# Designing an antibody Fv against a Methanosarcinaceae methylated-DNA--[protein]-cysteine S-methyltransferase

The target was the methylated-DNA--[protein]-cysteine S-methyltransferase from Methanosarcinaceae: MSTVRIDLLCQDFVKYISGRKRDFSEYDLDLSHLTEFEQMVLNETREIPYGETITYSELAKRIKKPRASQAVGKVLSKNPYPIVIPCHRVVSKSGLGGFGGGFNPQKLEEKKKLIELEKNYKKDKI

The starting Fv, numbered sequentially along its heavy (H:) and light (L:) chains, was: VH: QVQLVQSGAEVKKPGASVKVSCKAFGYTFTKHAIHWVRQAPGQGLEWVGWINPKFGLDRYAQKFQGRVTMTRDTSISTAYMELSRLRSDDTAVYYCARVVRRNGRRDVSWGQGTMVTVSS VL: DIQMTQSPSSVSASVGDRVTIACQASQYVFDKLNWYQQRPGKAPQLLIYAADRLRSGVPSRFSGSGSGTDFTLTINSLQPEDFATYYCQQYGSYPFTFGGGTKLEIK

This is the structural model for those sequences.
């Protein structure tokens, strides 16, 4: 494990939580223990830009499994690297969808906060 | 040593399709994305899209959506770009490029380019 | 699409000169910027990634700076092999757009 990457990741988390625009897509993640389908879902989720959202069905379409939106949701509910893999950017057509393994109100509030944090980001001045 | 070897030059008529190949050497083909970039004669570089060779997943610039298809054959370590409904302004050198993304480091290795000429 | 505005479009300079090339993104791209060198008839070659990091094997006379939207490539003490066209490319957002290029010519 590279110690340089851990230092940068911690700095990026602090900045992200403070409302700064941060990109986590360049961090190496070992997903090799997951199924091929799980890897496709998580890797494609990493491609969703900061401050944007897509639907579960749109993500399913991007991985060429357009009928698998419920299975996509199940994979994202088990996301091993929240924020670094931005599962909070995947929503249902009618609302937020699930987060953290379900529709628990506290988890959905966390998802909403992350979406709003990214929409209202603070630009780096220095 | 990483090397990307592309198929030869092609001359096509408007309305036709072209399929350019890019054979990879010197690394594990499925580990890194293959990007496609084109350059019209005397002009700048234009990003066309990329393919994840492991899963065959792709992303295209919106300008090419509906006309371009990127595929690969992992058994021969080869990526392909097919562009359909060719127009004269599709005349360009088409490059494949291997892009490495690893812990904030990046590297790009290019094929030699394939000239595609579209003329009536 | 993020437009990358590169200036100047051409520069005439002598061996030994210092040259600065600018690249401006229409939207914020972090430090996700590549610089390429392209010699006539050849594929581009990566010089700099992440705005200011030299690719292995690139001479130290090349340097990059900038973040967000405004980026600069500097070549100190030009050499004969540096006369080429230079492109920036952002990779912060799809599509990964290039600047229009800067042709560096011998004076």
């Amino acid at each position: 494990m590279s110690t340089v990457r851990i230092d940068l990741l911690c700095q990026d988390f602090v900045k992200y939580i403070s409302g700064r625009k941060r990109d986590f897509s360049e961090y190496d993640l070992d997903l090799s223990h997951l199924t091929e389908f799980e890897q496709m879902v998580l890797n494609e989720t990493r491609e969703i830009p900061y401050g944007e959202t897509i639907t579960y069905s749109e993500l399913a379409k991007r991985i060429k499994k357009p009928r698998a939106s419920q299975a996509v949701g199940k994979v994202l509910s088990k996301n091993p690297y929240p924020i670094v893999i931005p599962c909070h950017r995947v929503v249902s057509k009618s609302g937020l969808g699930g987060f953290g393994g379900g529709f628990n109100p506290q988890k959905l509030e966390e998802k909403k906060k992350l979406i709003e944090l990214e929409k209202n980001y603070k630009k780096d001045k220095i | 040593q990483v090397q990307l070897v592309q198929s030869g030059a092609e001359v096509k008529k408007p309305g036709a399709s072209v399929k350019v190949s890019c054979k990879a050497f010197g690394y594990t083909f499925t580990k890194h994305a293959i990007h496609w970039v084109r350059q019209a004669p005397g002009q700048g570089l234009e990003w066309v899209g990329w393919i994840n060779p492991k899963f065959g997943l792709d992303r295209y610039a919106q300008k090419f959506q509906g006309r371009v298809t990127m595929t690969r054959d992992t058994s021969i370590s080869t990526a392909y770009m097919e562009l359909s409904r060719l127009r004269s302004d599709d005349t360009a050198v088409y490059y494949c490029a291997r892009v490495v993304r690893r812990n904030g480091r990046r590297d790009v290795s290019w094929g030699q380019g394939t000239m595609v000429t579209v003329s009536s | 699409d993020i437009q990358m505005t590169q200036s100047p479009s051409s520069v005439s300079a002598s061996v030994g000169d210092r040259v600065t090339i600018a690249c401006q993104a229409s939207q914020y791209v972090f430090d996700k910027l590549n610089w390429y060198q392209q010699r006539p008839g050849k594929a581009p070659q990566l010089l700099i990634y992440a705005a200011d990091r030299l690719r292995s094997g690139v001479p130290s006379r090349f340097s990059g700076s900038g973040s967000g939207t405004d980026f600069t490539l500097t070549i100190n003490s030009l050499q004969p092999e540096d006369f080429a066209t230079y492109y920036c490319q952002q990779y912060g957002s799809y599509p990964f757009t290039f600047g229009g290029g800067t042709k560096l010519e011998i004076k």

All structures and outcomes below were computed rather than measured, and remain plausible but unverified predictions.

## CDR-H3 and CDR-L1

The first mutant was H:N103->Y/L:F30->H. H:N103 had rested against target residues R5 and D28 (target residues carry no prefix), hydrogen bonding to both and to the backbone of E26. L:F30 had lain against K21 and R22. The predicted effect of the pair on binding was detrimental, so the starting design remained the current lead. The mutant could not be placed reliably on the target, and neither replacement could be singled out as the cause.

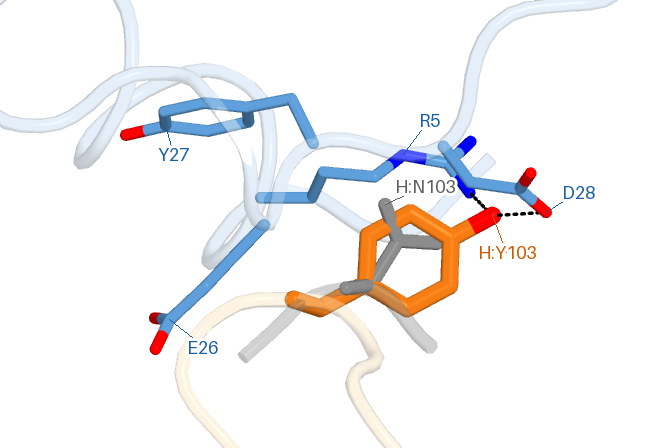
H:N103->Y, with the old side chain in gray, the new one in orange and target residues R5, E26, Y27 and D28 in blue. In every panel, a dashed line is a polar contact in that particular model; some don't hold up in repeat predictions, and the text doesn't count them.

H:R106->F replaced a CDR-H3 arginine that had formed a salt bridge with E26. With this mutant, binding was expected to decrease relative to the current lead. No dependable pose emerged. Phenylalanine cannot pair with a carboxylate as arginine does, so the missing salt bridge was the likely cost.

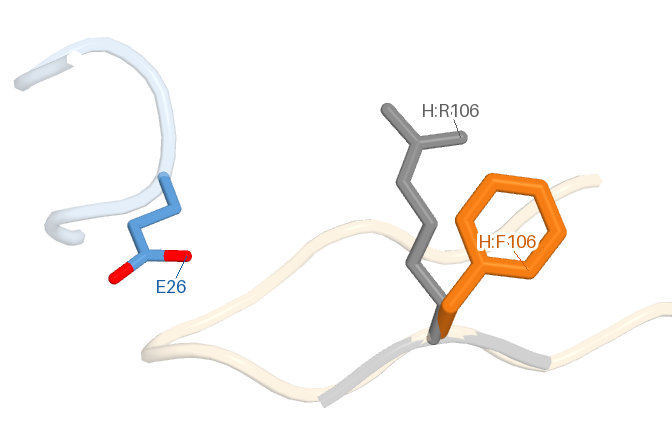
H:R106->F beside target residue E26.

L:K32->Y changed a CDR-L1 lysine that had leaned on D23. Predicted affinity went sharply down, and the lysine was kept. The model found no convincing arrangement for the complex. A flexible, positive side chain may have suited the acidic neighbourhood of D23 and E26 better than a rigid ring, even without a salt bridge.

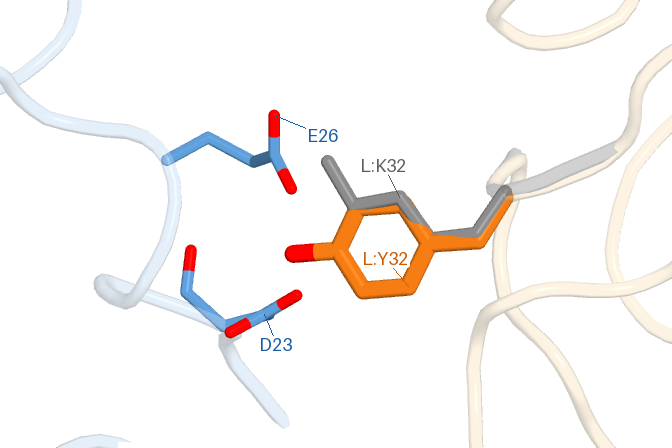
L:K32->Y laid onto the earlier design's pose, with target residues D23 and E26.

H:N103->W/L:Y28->E exchanged the asparagine beside R5, E26 and D28, together with a CDR-L1 tyrosine that had touched K21. The modelled effect on binding was unfavorable, and neither replacement was kept. The binder shifted: H:W103 lay against D12, E26 and Y27, with a backbone hydrogen bond to E26, while L:E28 found no steady partner. H:W50 gained contact with E47, but L:Y94 lost its hydrogen bond there, and L:K32 left D23 and came near the like-charged K21. The rearrangement probably cost more than it gained, though either replacement could have driven it.

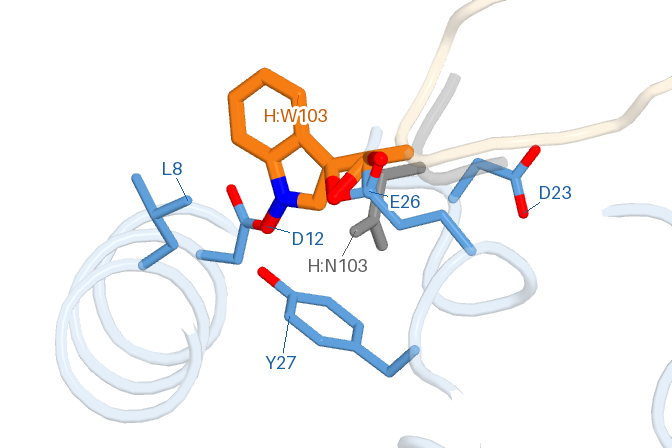
H:N103->W, with the old binder laid onto the new pose, among target residues L8, D12, D23, E26 and Y27.

## CDR-H1 and the other contact loops

H:A33->Y/L:F30->V combined a change at a CDR-H1 alanine, which had made no steady contact, with one at the phenylalanine against K21 and R22. Binding was expected to increase, and this mutant became the current lead. H:Y33 hydrogen bonded to N43 and E47 on a target helix and packed against E47, while L:V30 still touched K21 and R22. Nearby, H:W50 gained contact with E47 and H:L57 with E44, although CDR-H3 gave up some contacts with S25 and D28. The tyrosine's reach offered a plausible explanation, but this mutant alone could not divide the credit.

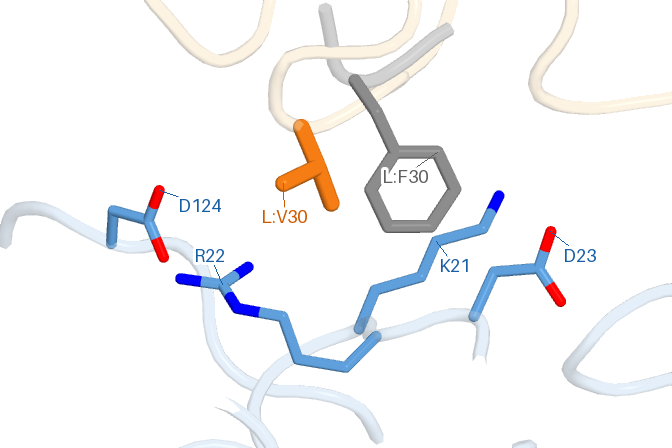
L:F30->V with target residues K21, R22, D23 and D124.

H:N103->G removed the side chain of a residue that now touched R5 and shared a backbone-to-backbone hydrogen bond with E26. Predicted affinity stayed flat, and the current lead was unchanged. Glycine lost the R5 contact but preserved the bond to E26, suggesting that the asparagine side chain had been contributing little.

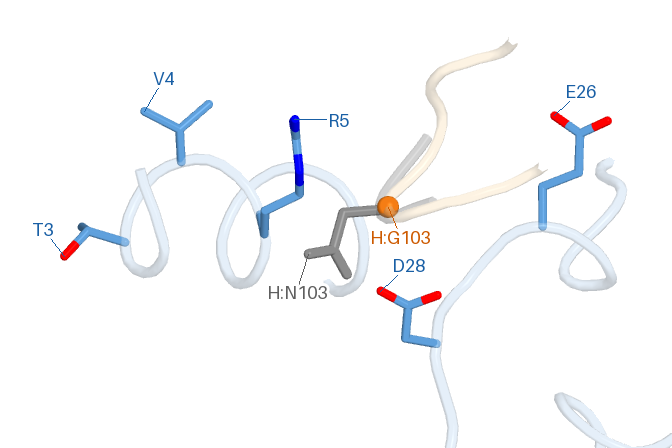
H:N103->G with target residues T3, V4, R5, E26 and D28.

H:F55->P/L:K32->D altered a CDR-H2 phenylalanine that had covered E36, Q39 and M40, and the lysine that now only grazed D23 and E26. The computed effect on binding was strongly detrimental, and no trustworthy pose was obtained. Proline removed an aromatic surface and constrained the backbone, while aspartate introduced negative charge where the target was acidic. Either could have accounted for the loss.

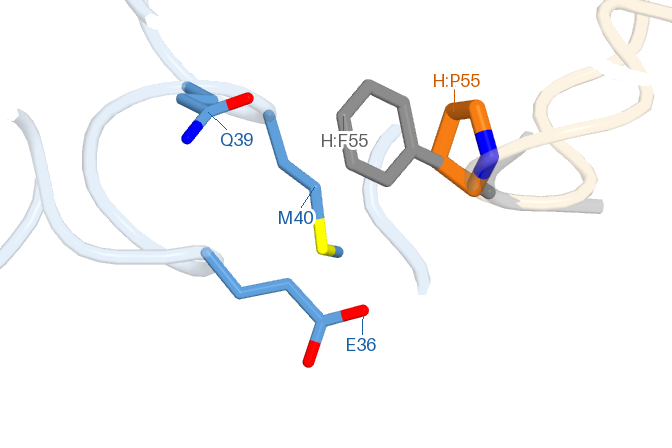
H:F55->P laid onto the earlier design's pose, with target residues E36, Q39 and M40.

H:Y33->V replaced the tyrosine that had hydrogen bonded to N43 and E47. Binding was expected to fall far below that of the current lead, so the tyrosine stayed. Valine made no lasting contact with the target, and H:L57 lost its contact with E44. This single replacement isolated position H:33 and supported the inference that a long side chain with a polar tip was needed to reach the helix, which neither alanine nor valine had done.

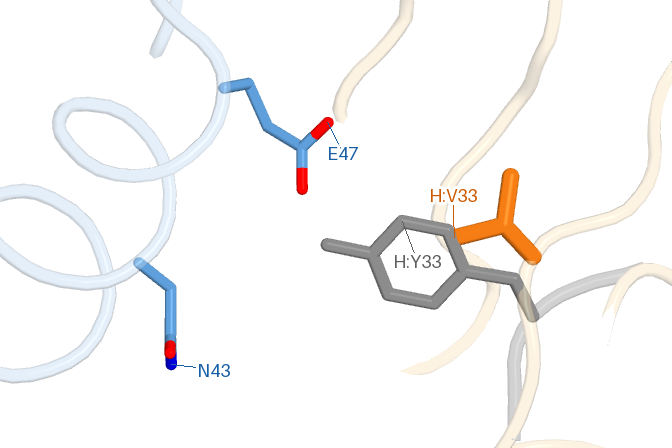
H:Y33->V with target residues N43 and E47.

## CDR-H2 and the arginines of CDR-H3

H:N52->D changed a CDR-H2 asparagine that had only brushed N43. Predicted affinity went down, and the mutant was set aside. Aspartate had no steady target contact. L:Y28 picked up a contact with K125, but the hydrogen bonds from H:Y33 to E47 and from the H:N103 backbone to E26 disappeared. A negative charge near the acidic helix may have unsettled the interface, even from a position with little direct contact.

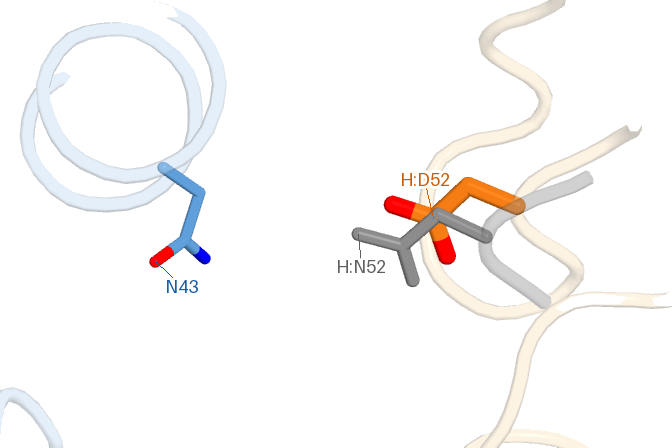
H:N52->D beside target residue N43.

H:F55->Y added a hydroxyl to the ring lying over E36, Q39 and M40. The predicted effect on binding was neutral, and phenylalanine was retained. Tyrosine still packed against E36 and M40 and formed a hydrogen bond to Q39, but H:K54 lost its own bond to that glutamine. The gain and the loss probably cancelled.

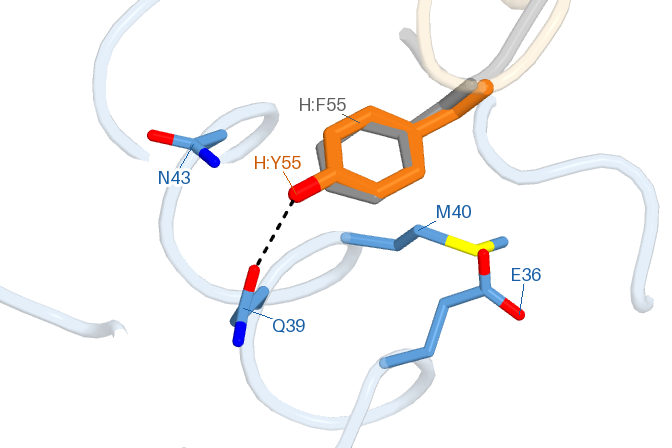
H:F55->Y with target residues E36, Q39, M40 and N43.

H:R102->Y replaced an arginine that had made only glancing contact with E26 and D28. Binding was expected to stay level with the current lead, which was kept. Tyrosine touched the same residues just as lightly, so neither side chain appeared to contribute much in this setting.

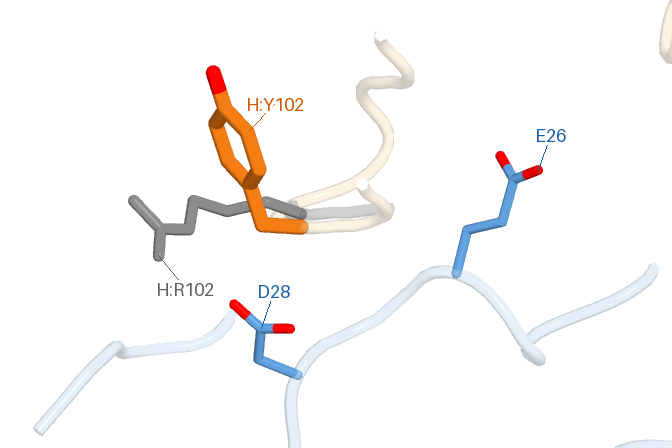
H:R102->Y with target residues E26 and D28.

H:R101->K exchanged an arginine that had rested on E26 and formed a salt bridge with E47. Computed affinity was about the same, and arginine stayed. Lysine gave up the E26 contact but maintained the salt bridge, suggesting that positive charge mattered more here than the shape of the group carrying it.

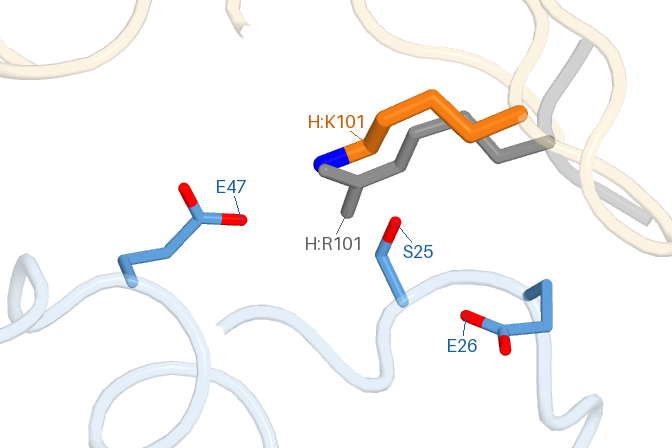
H:R101->K with target residues S25, E26 and E47.

## Uncharged contacts in CDR-H2, CDR-L1 and CDR-H3

In H:L57->I/L:Y28->L, the original leucine had nestled among M40, E44, I63 and K64. The tyrosine had by now lain against K21, Y121, K123 and D124, with hydrogen bonds to K21 and D124. The modelled effect on binding was detrimental, and both replacements were dropped. H:I57 touched only M40 and I63, while L:L28 touched R22 and K125 and made no hydrogen bonds. Isoleucine's branching near the backbone may have spoiled the fit, or the tyrosine's ring and hydroxyl may have been missed; the pair did not separate these possibilities.

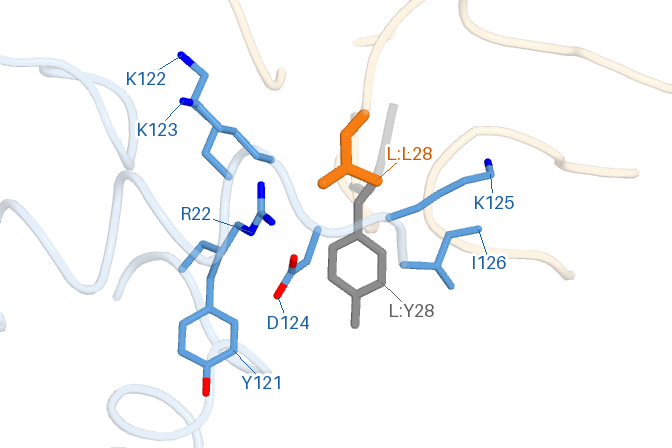
L:Y28->L with target residues R22 and Y121 through I126.

H:N103->S shortened the residue that had touched R5 and bonded to the E26 backbone. Binding was expected to match that of the current lead, so serine was not carried forward. It preserved the backbone bond and traded the R5 contact for a hydrogen bond to the backbone of T3. As with glycine, a small residue seemed sufficient to hold the main chain in place while adding little else.

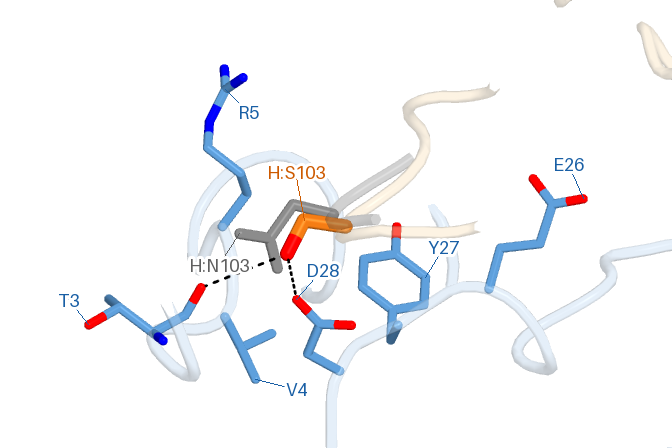
H:N103->S with target residues T3 through R5 and E26 through D28.

H:F55->R put a charged side chain in place of the ring over E36, Q39 and M40. Predicted affinity dropped steeply, and the complex could not be modelled with confidence. Although E36 and E44 offered negative charge nearby, this site probably needed a ring against M40, as phenylalanine and tyrosine had both provided.

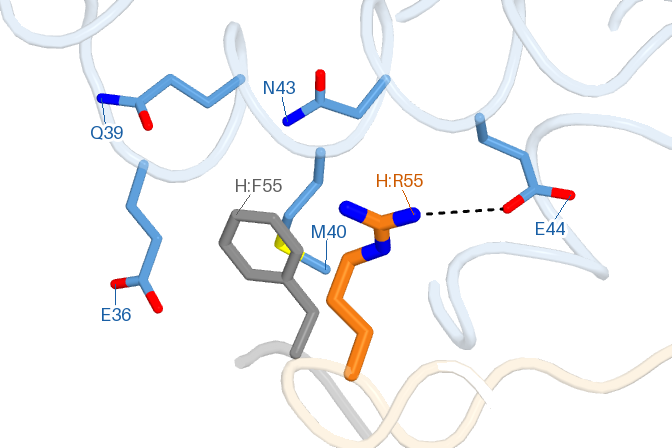
H:F55->R with target residues E36, Q39, M40, N43 and E44.

## CDR-L3 and CDR-H3

L:Y94->R replaced a CDR-L3 tyrosine that had hydrogen bonded to E47 and leaned on P49. The predicted effect on binding was favorable, and the mutant became the current lead. Arginine formed a salt bridge with E47 and a hydrogen bond to its backbone. These apparently outweighed both the lost P49 contact and the nearness of the target's positively charged R62.

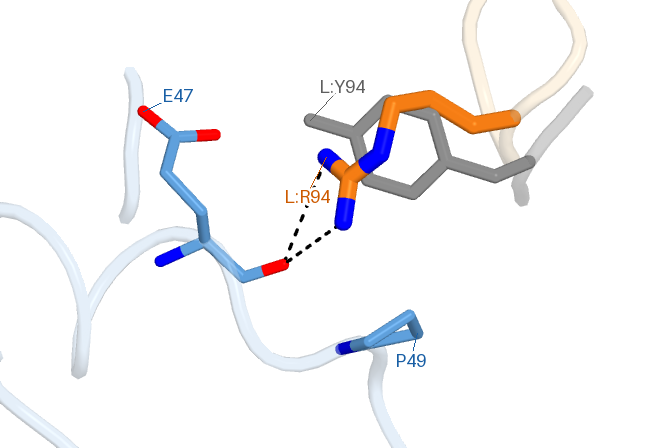
L:Y94->R with target residues E47 and P49.

H:N103->R changed the asparagine that, in this current lead, had touched R5 and D28 and hydrogen bonded to the backbones of T3, E26 and D28. Binding was expected to increase, and the replacement was kept. Arginine preserved the backbone bond to E26, stretched along L8, E26 and Y27, and formed a salt bridge with D12. Length and charge together were the likely reason: glycine and serine had not reached D12, and tryptophan had reached it without a complementary charge.

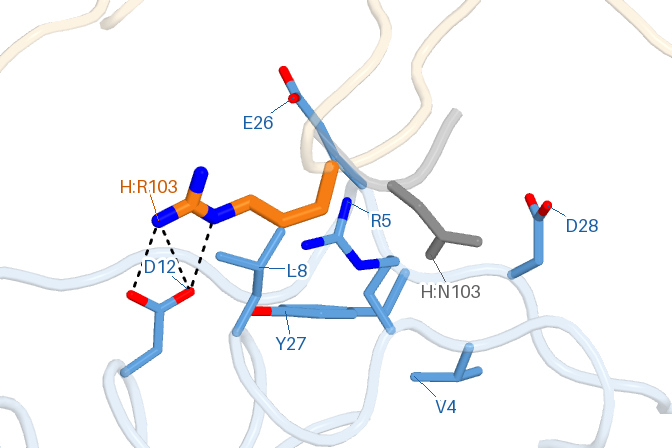
H:N103->R with target residues including L8, D12, E26 and Y27.

## The interface as a whole

The best design carried H:A33->Y/H:N103->R/L:F30->V/L:Y94->R, had a confidently modelled interface, and was predicted to bind far better than the starting Fv: VH: QVQLVQSGAEVKKPGASVKVSCKAFGYTFTKHYIHWVRQAPGQGLEWVGWINPKFGLDRYAQKFQGRVTMTRDTSISTAYMELSRLRSDDTAVYYCARVVRRRGRRDVSWGQGTMVTVSS VL: DIQMTQSPSSVSASVGDRVTIACQASQYVVDKLNWYQQRPGKAPQLLIYAADRLRSGVPSRFSGSGSGTDFTLTINSLQPEDFATYYCQQYGSRPFTFGGGTKLEIK

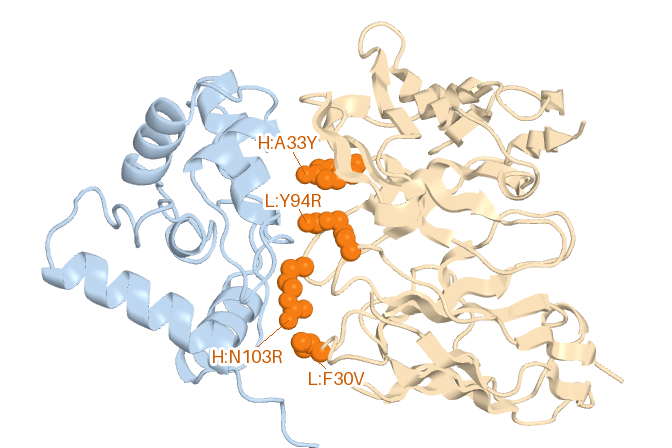
The whole final complex, with the target in pale blue, the binder in pale orange and the side chains that differ from the start as orange spheres.

The predictions favored a binder that met the target's acidic residues with long, positive or hydrogen-bonding side chains. E47 was the focus, engaged by tyrosine at H:33, arginine at L:94, and arginine or lysine at H:101. CDR-H3 extended the pattern with arginine at H:103 for D12 and at H:106 for E26, whereas H:102 accepted tyrosine equally well.

Around M40, the predictions favored packing, with an aromatic ring at H:55. They also supported keeping lysine at L:32 and, less certainly because these were changed only in pairs, leucine at H:57 and tyrosine at L:28. Valine at L:30 was compatible with the interface, but its own contribution was never isolated.

The changes to avoid, on this computed evidence, were a short side chain at H:33, a negative charge at H:52, an aromatic ring in place of the positive charge at H:106 or L:32, and loss of the ring at H:55. Added positive charge appeared to help where it could reach a carboxylate without displacing essential packing.